# A minibinder for a TonB-dependent receptor-like beta-barrel protein

The target is a TonB-dependent receptor-like beta-barrel domain-containing protein from Acidobacteriota.

Target sequence (possibly a single domain of the protein): MRHRFALSSVLDIPAYRRTEWTRLLTQNWHFTTIYQVQSGMPFTISVFGDTANAGTVLGENPIRANYTGQPIFGAGTHTAEKWFNPAAFATPAAYTFGDVGRNSVYGPRLQSLDIALARGFRLSERVGLQFRGEAFNALNQVNLGTPNRFVNTPQFGTITMAMTPGRELQVSARVSF

Starting minibinder sequence: GPPYEIELIIRKIDNPPDPPDDDFDIEIEIDENGHLKLDIIRRIYDPDLNTLIEIFFYIDNLEALLQ

Predicted complex (target, then binder):
């Protein structure tokens, strides 16, 4: 099961009203943040196809791999090129089933920070103006997807896709009347 | 409340996962009450930088324009 933590905050920045200029510079600002961290998706190390001749359909109930006894993680792991040690797993013998546990390996975690800053102006009784600047995934975190879990493929243990885009920056202006 | 809004949005996306071709779309819609909505969208993808720029311009037009 995946675990998530999310924290959001909204801060209305108080105006400094000592002079007209400090009030004009500091009033009607809003700052918001959303920070989230999510544990990686668990997956089962499996064999592509039906090496056990169990009549399984590709992708439904794949045959599990064998554990070789070598460590799953170590030097050079936790990268897109090598998320786990591929030598820790092997294809089981023909007509046999593997011994790897279900959902026994976890993929990369997801982390992102979204921030926003907005300033409002009342131009008249009828006309409002708001400016807004936003950064989604402001840290430009690379949030890798799930590794290839199939031991009998050339891409075993690699990650070729990201779960989220890189940083998105946005500015906007809105007039209402 | 105000009868309509005008909004301009400029967005920059680094490393988009499914980058589109460049495009320019204009959509005009009149709802059942005669309200006009205008959406203008411009997308510019730079493959050398792997960067997408999106520009959105919206008018949410209410009955005031019909008077």
């Amino acid at each position: 099961m995946r675990h998530r933590f999310a924290l959001s905050s909204v801060l209305d920045i108080p105006a400094y009203r000592r002079t007209e200029w400090t009030r004009l510079l500091t009033q009607n600002w809003h700052f918001t943040t959303i920070y989230q961290v999510q544990s990686g998706m668990p997956f089962t190390i499996s064999v592509f196809g039906d090496t056990a001749n169990a009549g399984t359909v590709l992708g439904e109930n794949p045959i599990r791999a064998n554990y070789t006894g070598q460590p799953i993680f170590g030097a050079g792991t936790h990268t897109a090129e090598k998320w786990f040690n591929p030598a820790a797993f092997a294809t089981p013998a023909a007509y046999t089933f593997g011994d790897v546990g279900r959902n026994s390996v976890y993929g990369p975690r997801l982390q992102s920070l979204d921030i926003a800053l907005a300033r409002g102006f009342r131009l008249s009784e009828r006309v409002g103006l708001q400016f807004r600047g936003e950064a989604f995934n402001a840290l430009n975190q690379v949030n890798l997807g799930t590794p290839n879990r199939f031991v009998n493929t050339p891409q075993f243990g690699t990650i070729t896709m990201a779960m989220t885009p890189g940083r998105e920056l946005q500015v906007s202006a809105r007039v209402s009347f | 409340g105000p009868p309509y809004e005008i909004e301009l949005i400029i967005r920059k996306i680094d490393n988009p996962p499914d980058p589109p071709d460049d495009d320019f779309d204009i959509e005009i819609e009149i709802d059942e009450n005669g309200h006009l909505k205008l959406d203008i969208i411009r997308r510019i993808y730079d493959p050398d930088l792997n960067t997408l720029i999106e520009i959105f311009f919206y008018i949410d037009n209410l009955e005031a324009l019909l008077q």

All structures and binding effects described here are computed predictions, not experimental observations.

## The binder's first strand

Step 1 makes the mutation K12→Y in the binder's first strand, and the modelled interface is essentially unchanged. K12 holds the target's L169 through a hydrogen bond between their backbones, as paired strands do in a beta sheet. Tyrosine keeps that bond and lays its ring against L169, while the binder's P3 loses contact with the target's F177. An aromatic ring is a reasonable neighbour for leucine, but it brings no net gain here, and the starting design remains the running best.

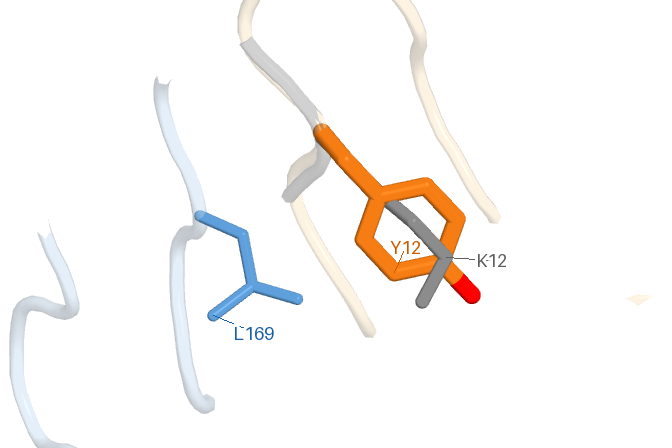
K12→Y beside the target's L169, with the old side chain in gray, the new one in orange and target residues in blue. Each close-up shows one of several predicted models, with close polar atoms joined by dashes; a bond that most other predictions lack is treated as absent in the text.

Step 2 tries I13→V, one position along, and the modelled interface holds level. Valine is a carbon shorter than isoleucine but still rests against the target's E168, and both are beta-branched residues well suited to strands. Elsewhere, the binder's P3 leaves the target's F177, and its R11 loses a hydrogen bond to the target's Q170. The mutation is not kept.

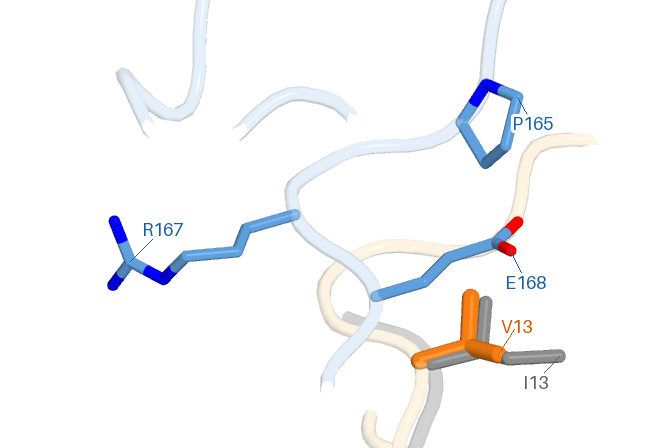
I13→V, shown with the target's P165, R167 and E168.

With K12→D in step 3, the modelled interface is neither better nor worse. The binder settles in a different pose, however, in which D12 lacks the backbone bond to the target's L169 and only grazes T160. Aspartate is generally a poor strand former, which may contribute to the shift. A similar outcome can therefore conceal a different arrangement. K12 stays.

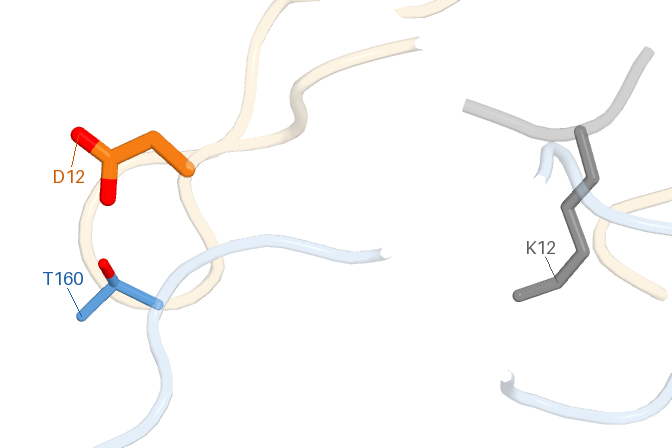
K12→D near the target's T160, with the old binder laid onto the new pose.

Step 4 places R11→N in the same strand, with no appreciable effect on the modelled interface. Arginine lies against the target's Q170 and hydrogen bonds to it, and the shorter, neutral asparagine does both as well. Glutamine can donate and accept hydrogen bonds, so its partner seems to need no positive charge. The starting design is still the running best.

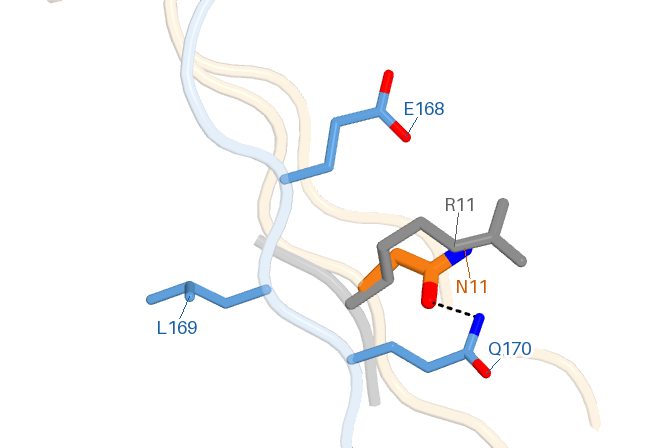
R11→N, with the target's E168, L169 and Q170.

## Around the turn from strand to loop

Step 5 introduces N15→R in the loop just after the first strand, and the modelled interface improves. Asparagine only brushes the target's P165 and G166. Arginine lies against G166 and reaches another target loop, where it hydrogen bonds to the backbone of N140 and Q141 and also to the N140 side chain. Its length and its donor-rich guanidinium group probably explain the gain, since exposed loop carbonyls are good acceptors. Although the binder's P3 loses its contact with the target's F177, this design becomes the running best.

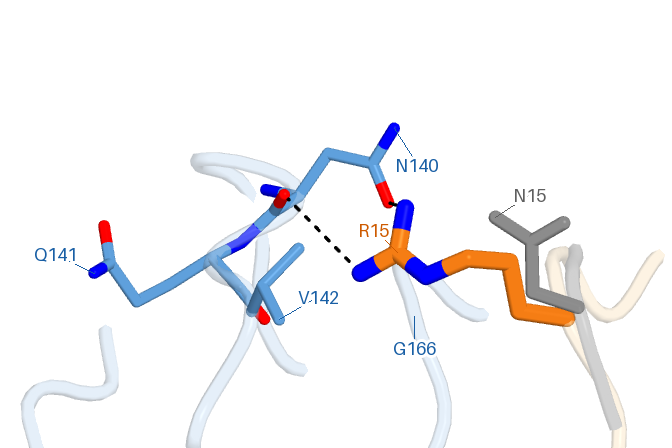
N15→R, with the target's N140, Q141, V142 and G166.

In step 6, I13→V is tried again, now alongside R15, and the modelled interface stays much as it is. Valine keeps the contact with the target's E168 and adds one with P165, while the binder's R11 forms a salt bridge with E168. These additions bring no overall advantage, so I13 remains. The two residues appear interchangeable in both backgrounds.

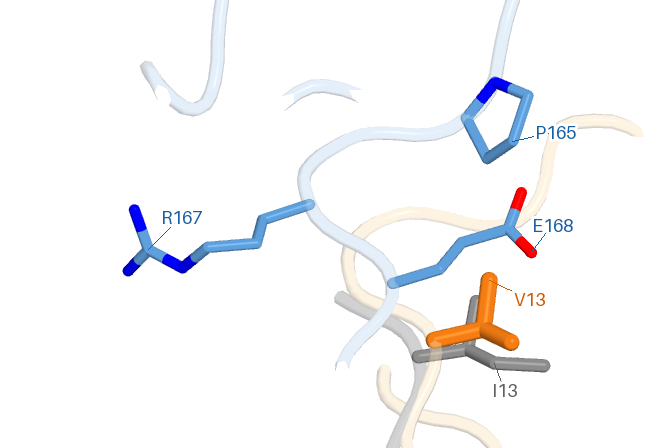
I13→V in the design carrying R15, with the target's P165, R167 and E168.

K12→I, in step 7, leaves the modelled interface about where it was. Isoleucine preserves lysine's backbone bond to the target's L169 and adds no side-chain contact. Exchanging a charged residue for a hydrophobic one makes little difference, which suggests that this position contributes mainly through its backbone. The mutation is set aside.

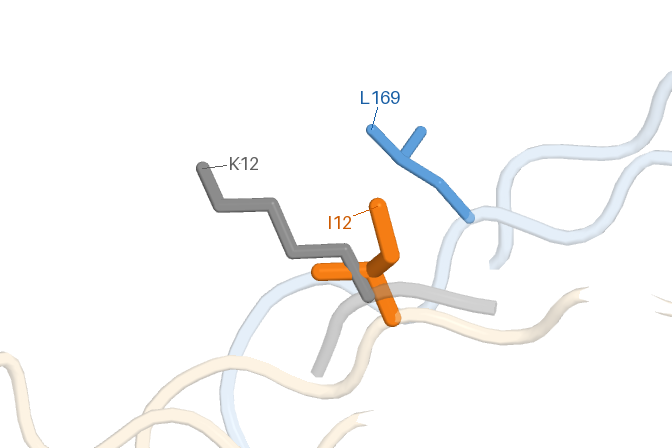
K12→I opposite the target's L169.

Step 8 tests R11→H, and the modelled interface shows no clear change. Histidine still touches the target's Q170, but its hydrogen bond goes to E168, which it also lies against. Further along, a salt bridge between the binder's E5 and the target's R174 is lost. This polar patch seems to accommodate several hydrogen-bonding side chains about equally well, and R11 is retained.

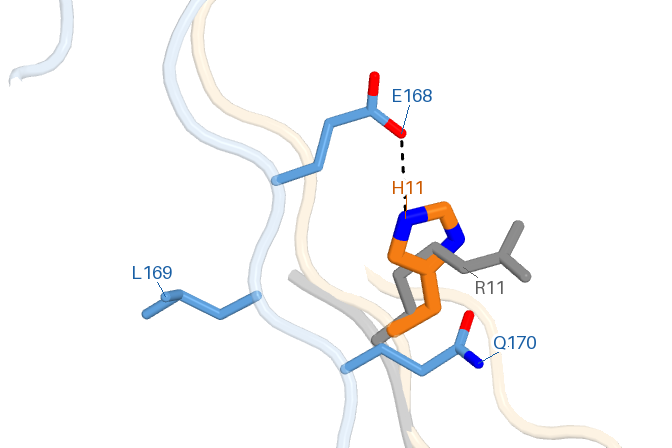
R11→H, with the target's E168, L169 and Q170.

Step 9 makes R15→Y in the loop, and the modelled interface deteriorates. The hydrogen bonds to the target's N140 and Q141 disappear, and tyrosine only skims N140, P165 and G166. A new contact between the binder's E5 and the target's S176 does not compensate. Asparagine is polar but short, and tyrosine is large but rigid, so arginine's advantage probably comes from combining flexible reach with hydrogen-bond donors. The running best keeps R15.

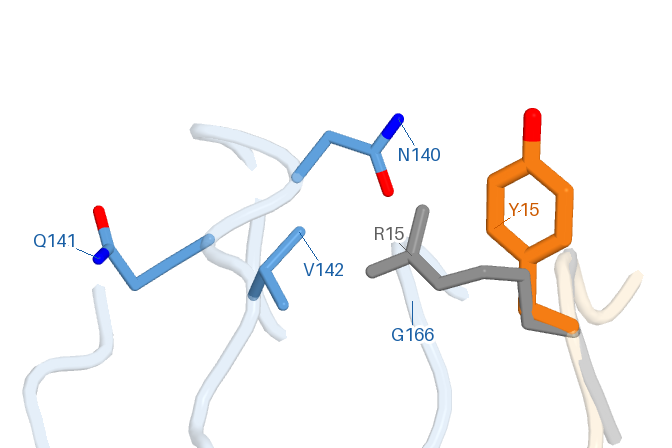
R15→Y, with the target's N140, Q141, V142 and G166.

## Along the strand and the N-terminal end

Step 10 puts L8→F in the middle of the first strand, and the modelled interface is effectively the same. Both residues pair with the target's A173 through the backbone. The larger ring finds no additional contact across from this small alanine, so extra hydrophobic bulk appears to offer little. L8 stays.

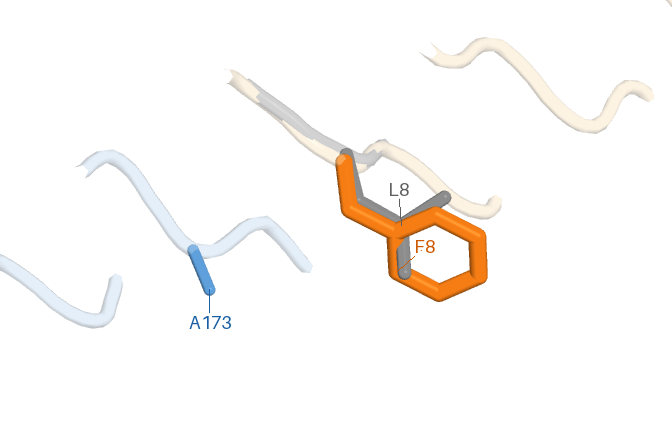
L8→F across from the target's A173.

After E7→M in step 11, the modelled interface again holds steady. Methionine lies along the target's R174 as glutamate does, and the binder's E5 now touches R174 too. Arginine has a hydrocarbon stem as well as a charged tip, which may be why either a nonpolar or an acidic neighbour is acceptable. The running best retains E7.

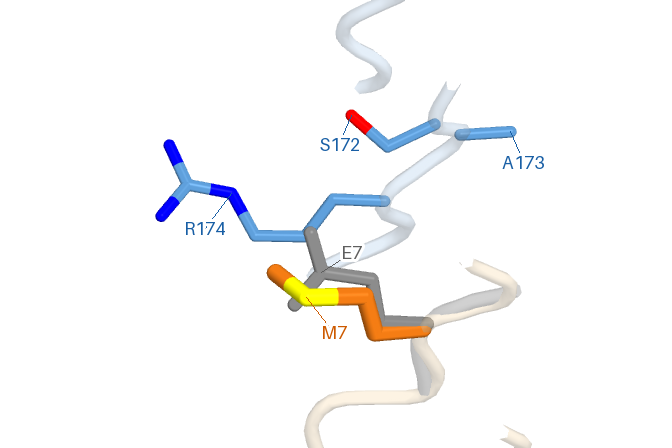
E7→M, with the target's S172, A173 and R174.

Step 12 brings Y4→I to the start of the strand, and the modelled interface improves. Like tyrosine, isoleucine forms a backbone hydrogen bond with the target's terminal F177 and rests against that residue. The only addition is a contact between the binder's E5 and the target's S176, which also appeared in step 9, so the contacts alone do not explain the gain. A compact, beta-branched side chain may steady the strand's end or fit better beside the phenyl ring. I4 joins R15 in the new running best.

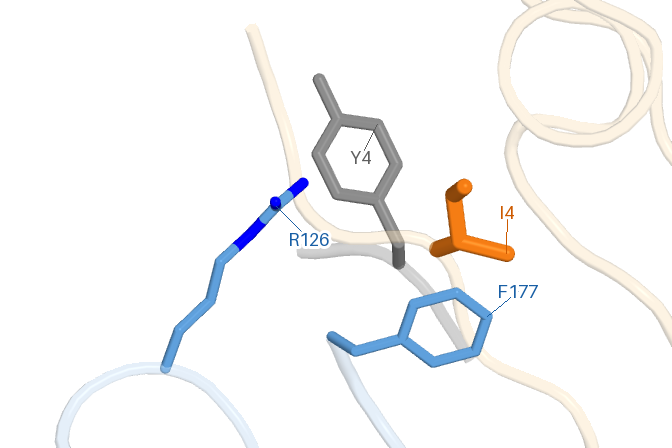
Y4→I, with the target's R126 and F177.

Step 13 tries the conservative mutation K12→R, and the modelled interface is little altered. The positive charge and the backbone bond to the target's L169 both persist, while the binder's I6 gains a contact with the target's V175. Lysine, tyrosine, isoleucine and arginine all support the same pairing here, and only aspartate has come with a changed pose. K12 is kept.

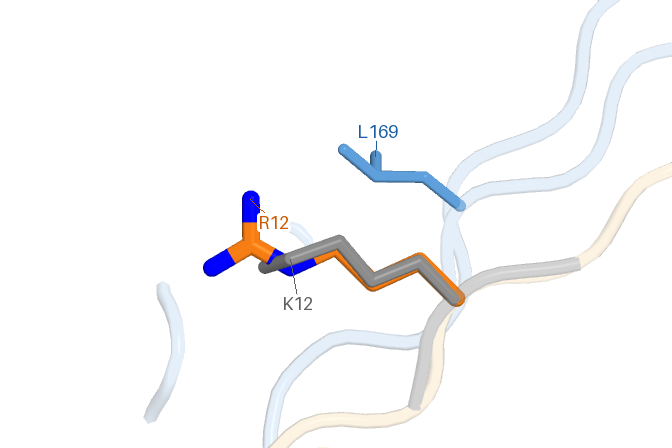
K12→R beside the target's L169.

With P3→L in step 14, just ahead of the strand, the modelled interface remains comparable. Proline has only a glancing contact with the target's F177. Leucine, which has the backbone NH that proline lacks, forms a backbone hydrogen bond with it, and the binder's P2 comes to rest on the target's S176 and F177. Extending the pairing at this end yields no evident benefit, and the mutation is dropped.

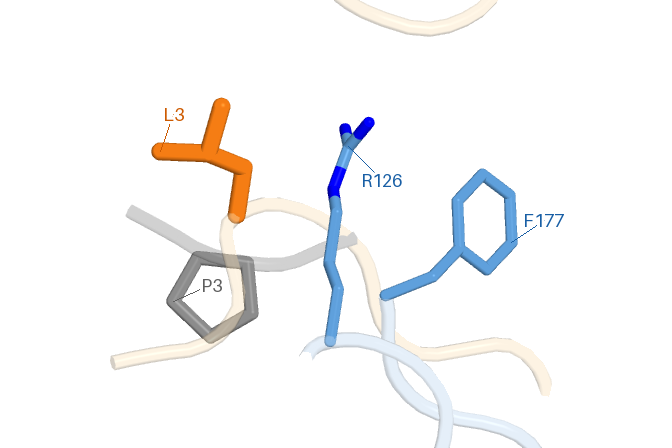
P3→L, with the target's R126 and F177.

Step 15 substitutes I6→H within the strand, and the modelled interface deteriorates. Isoleucine pairs with the backbone of the target's V175 and leans against F177. Histidine keeps both interactions and also touches V175, so lost contacts are not the explanation. More likely, a polar imidazole is a poor match for these hydrophobic neighbours, and it also favors a strand less than isoleucine does. I6 stays in the running best.

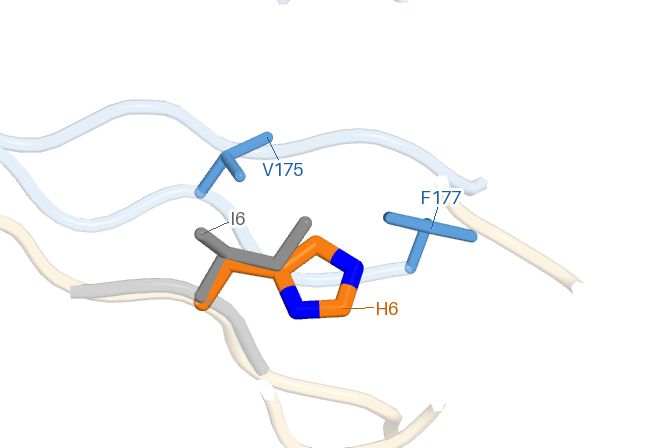
I6→H, with the target's V175 and F177.

## Outside the paired strand

Step 16 makes P17→L in the loop that carries R15, and the modelled interface improves. Proline touches only the target's P165, whereas leucine lies along A162, M163, T164 and P165. This stretch of target loop offers considerable nonpolar surface, which a projecting hydrophobic side chain can probably cover better than proline's tight ring. Removing proline may also let the binder's loop adjust. L17 is carried forward with I4 and R15.

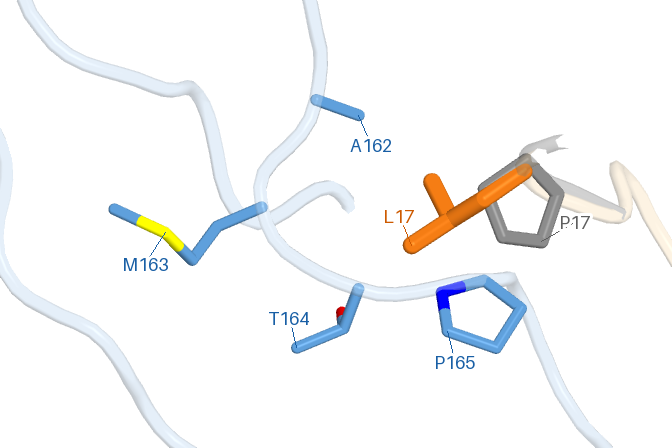
P17→L, with the target's A162, M163, T164 and P165.

Step 17 moves to the binder's second strand with I30→R, and the modelled interface shows no real difference. Neither residue makes lasting contact with the target, which probably explains why such a large chemical change has so little effect. The running best keeps I30.

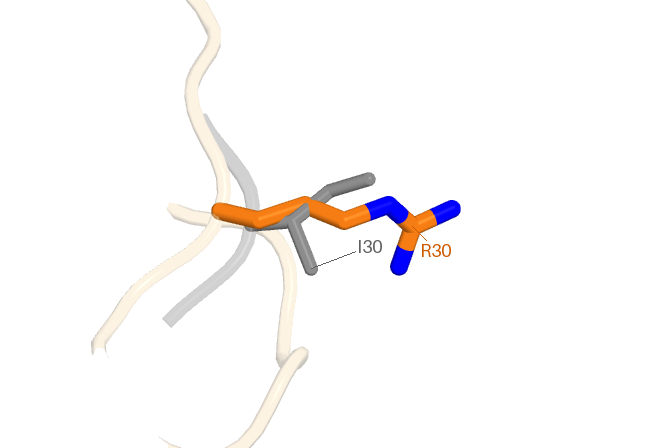
I30→R, with no target residue near enough to be drawn.

P3→A, in step 18, leaves the modelled interface much the same. Alanine, like proline, only brushes the target's F177. Proline, leucine and alanine all fare alike, suggesting that this position at the edge of the site matters little. P3 remains.

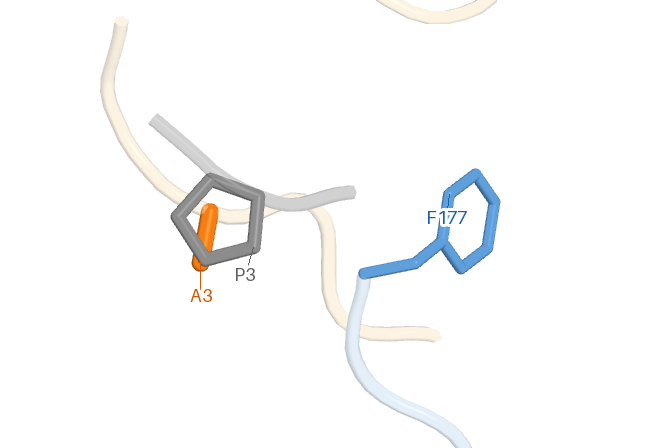
P3→A near the target's F177.

## The interface as a whole

The best design overall is the one from step 16, carrying Y4→I + N15→R + P17→L. Its modelled interface is far better than that of the starting design and is predicted with confidence.

Final minibinder sequence: GPPIEIELIIRKIDRPLDPPDDDFDIEIEIDENGHLKLDIIRRIYDPDLNTLIEIFFYIDNLEALLQ

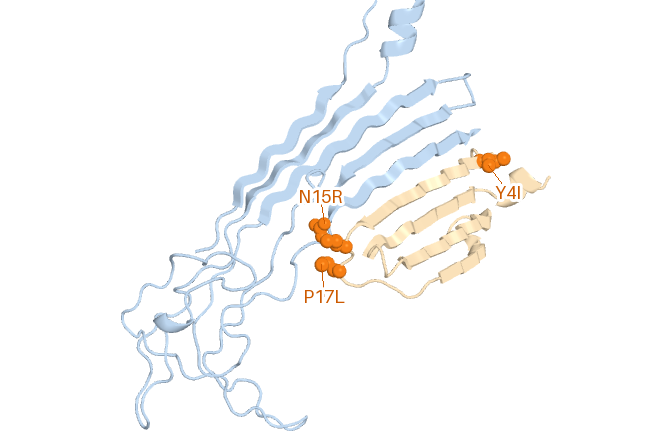
The whole final complex, with the target in pale blue, the binder in pale orange and the side chains that differ from the start as orange spheres.

The predictions favor a binder that lays a strand antiparallel to the target's C-terminal strand. Binder positions 4, 6, 8, 10 and 12 pair through their backbones with the target's F177, V175, A173, V171 and L169, and position 14 pairs with G166 and R167. Between them, the binder's E5, E7, I9, R11 and I13 meet the target's more polar row of S176, R174, S172, Q170 and E168. In the final model, E7 forms a salt bridge with R174. The substitutions tried at positions 7, 8, 11, 12 and 13 bring no predicted gain, so preserving the pairing seems more important there than the exact side chain.

Side-chain choice matters more toward the ends of the site. Beside the target's V175 and F177, the predictions favor branched hydrophobic residues, with isoleucine at binder positions 4 and 6; the binder's helical L65 also touches F177. At the other end, they favor a long hydrogen-bond donor, arginine, at position 15 to reach the target's N140 and Q141, and a hydrophobic leucine at position 17 to cover A162 through P165. They argue against histidine at position 6 and tyrosine at position 15, and suggest caution with aspartate at position 12, which alters the modelled pose without improving the interface.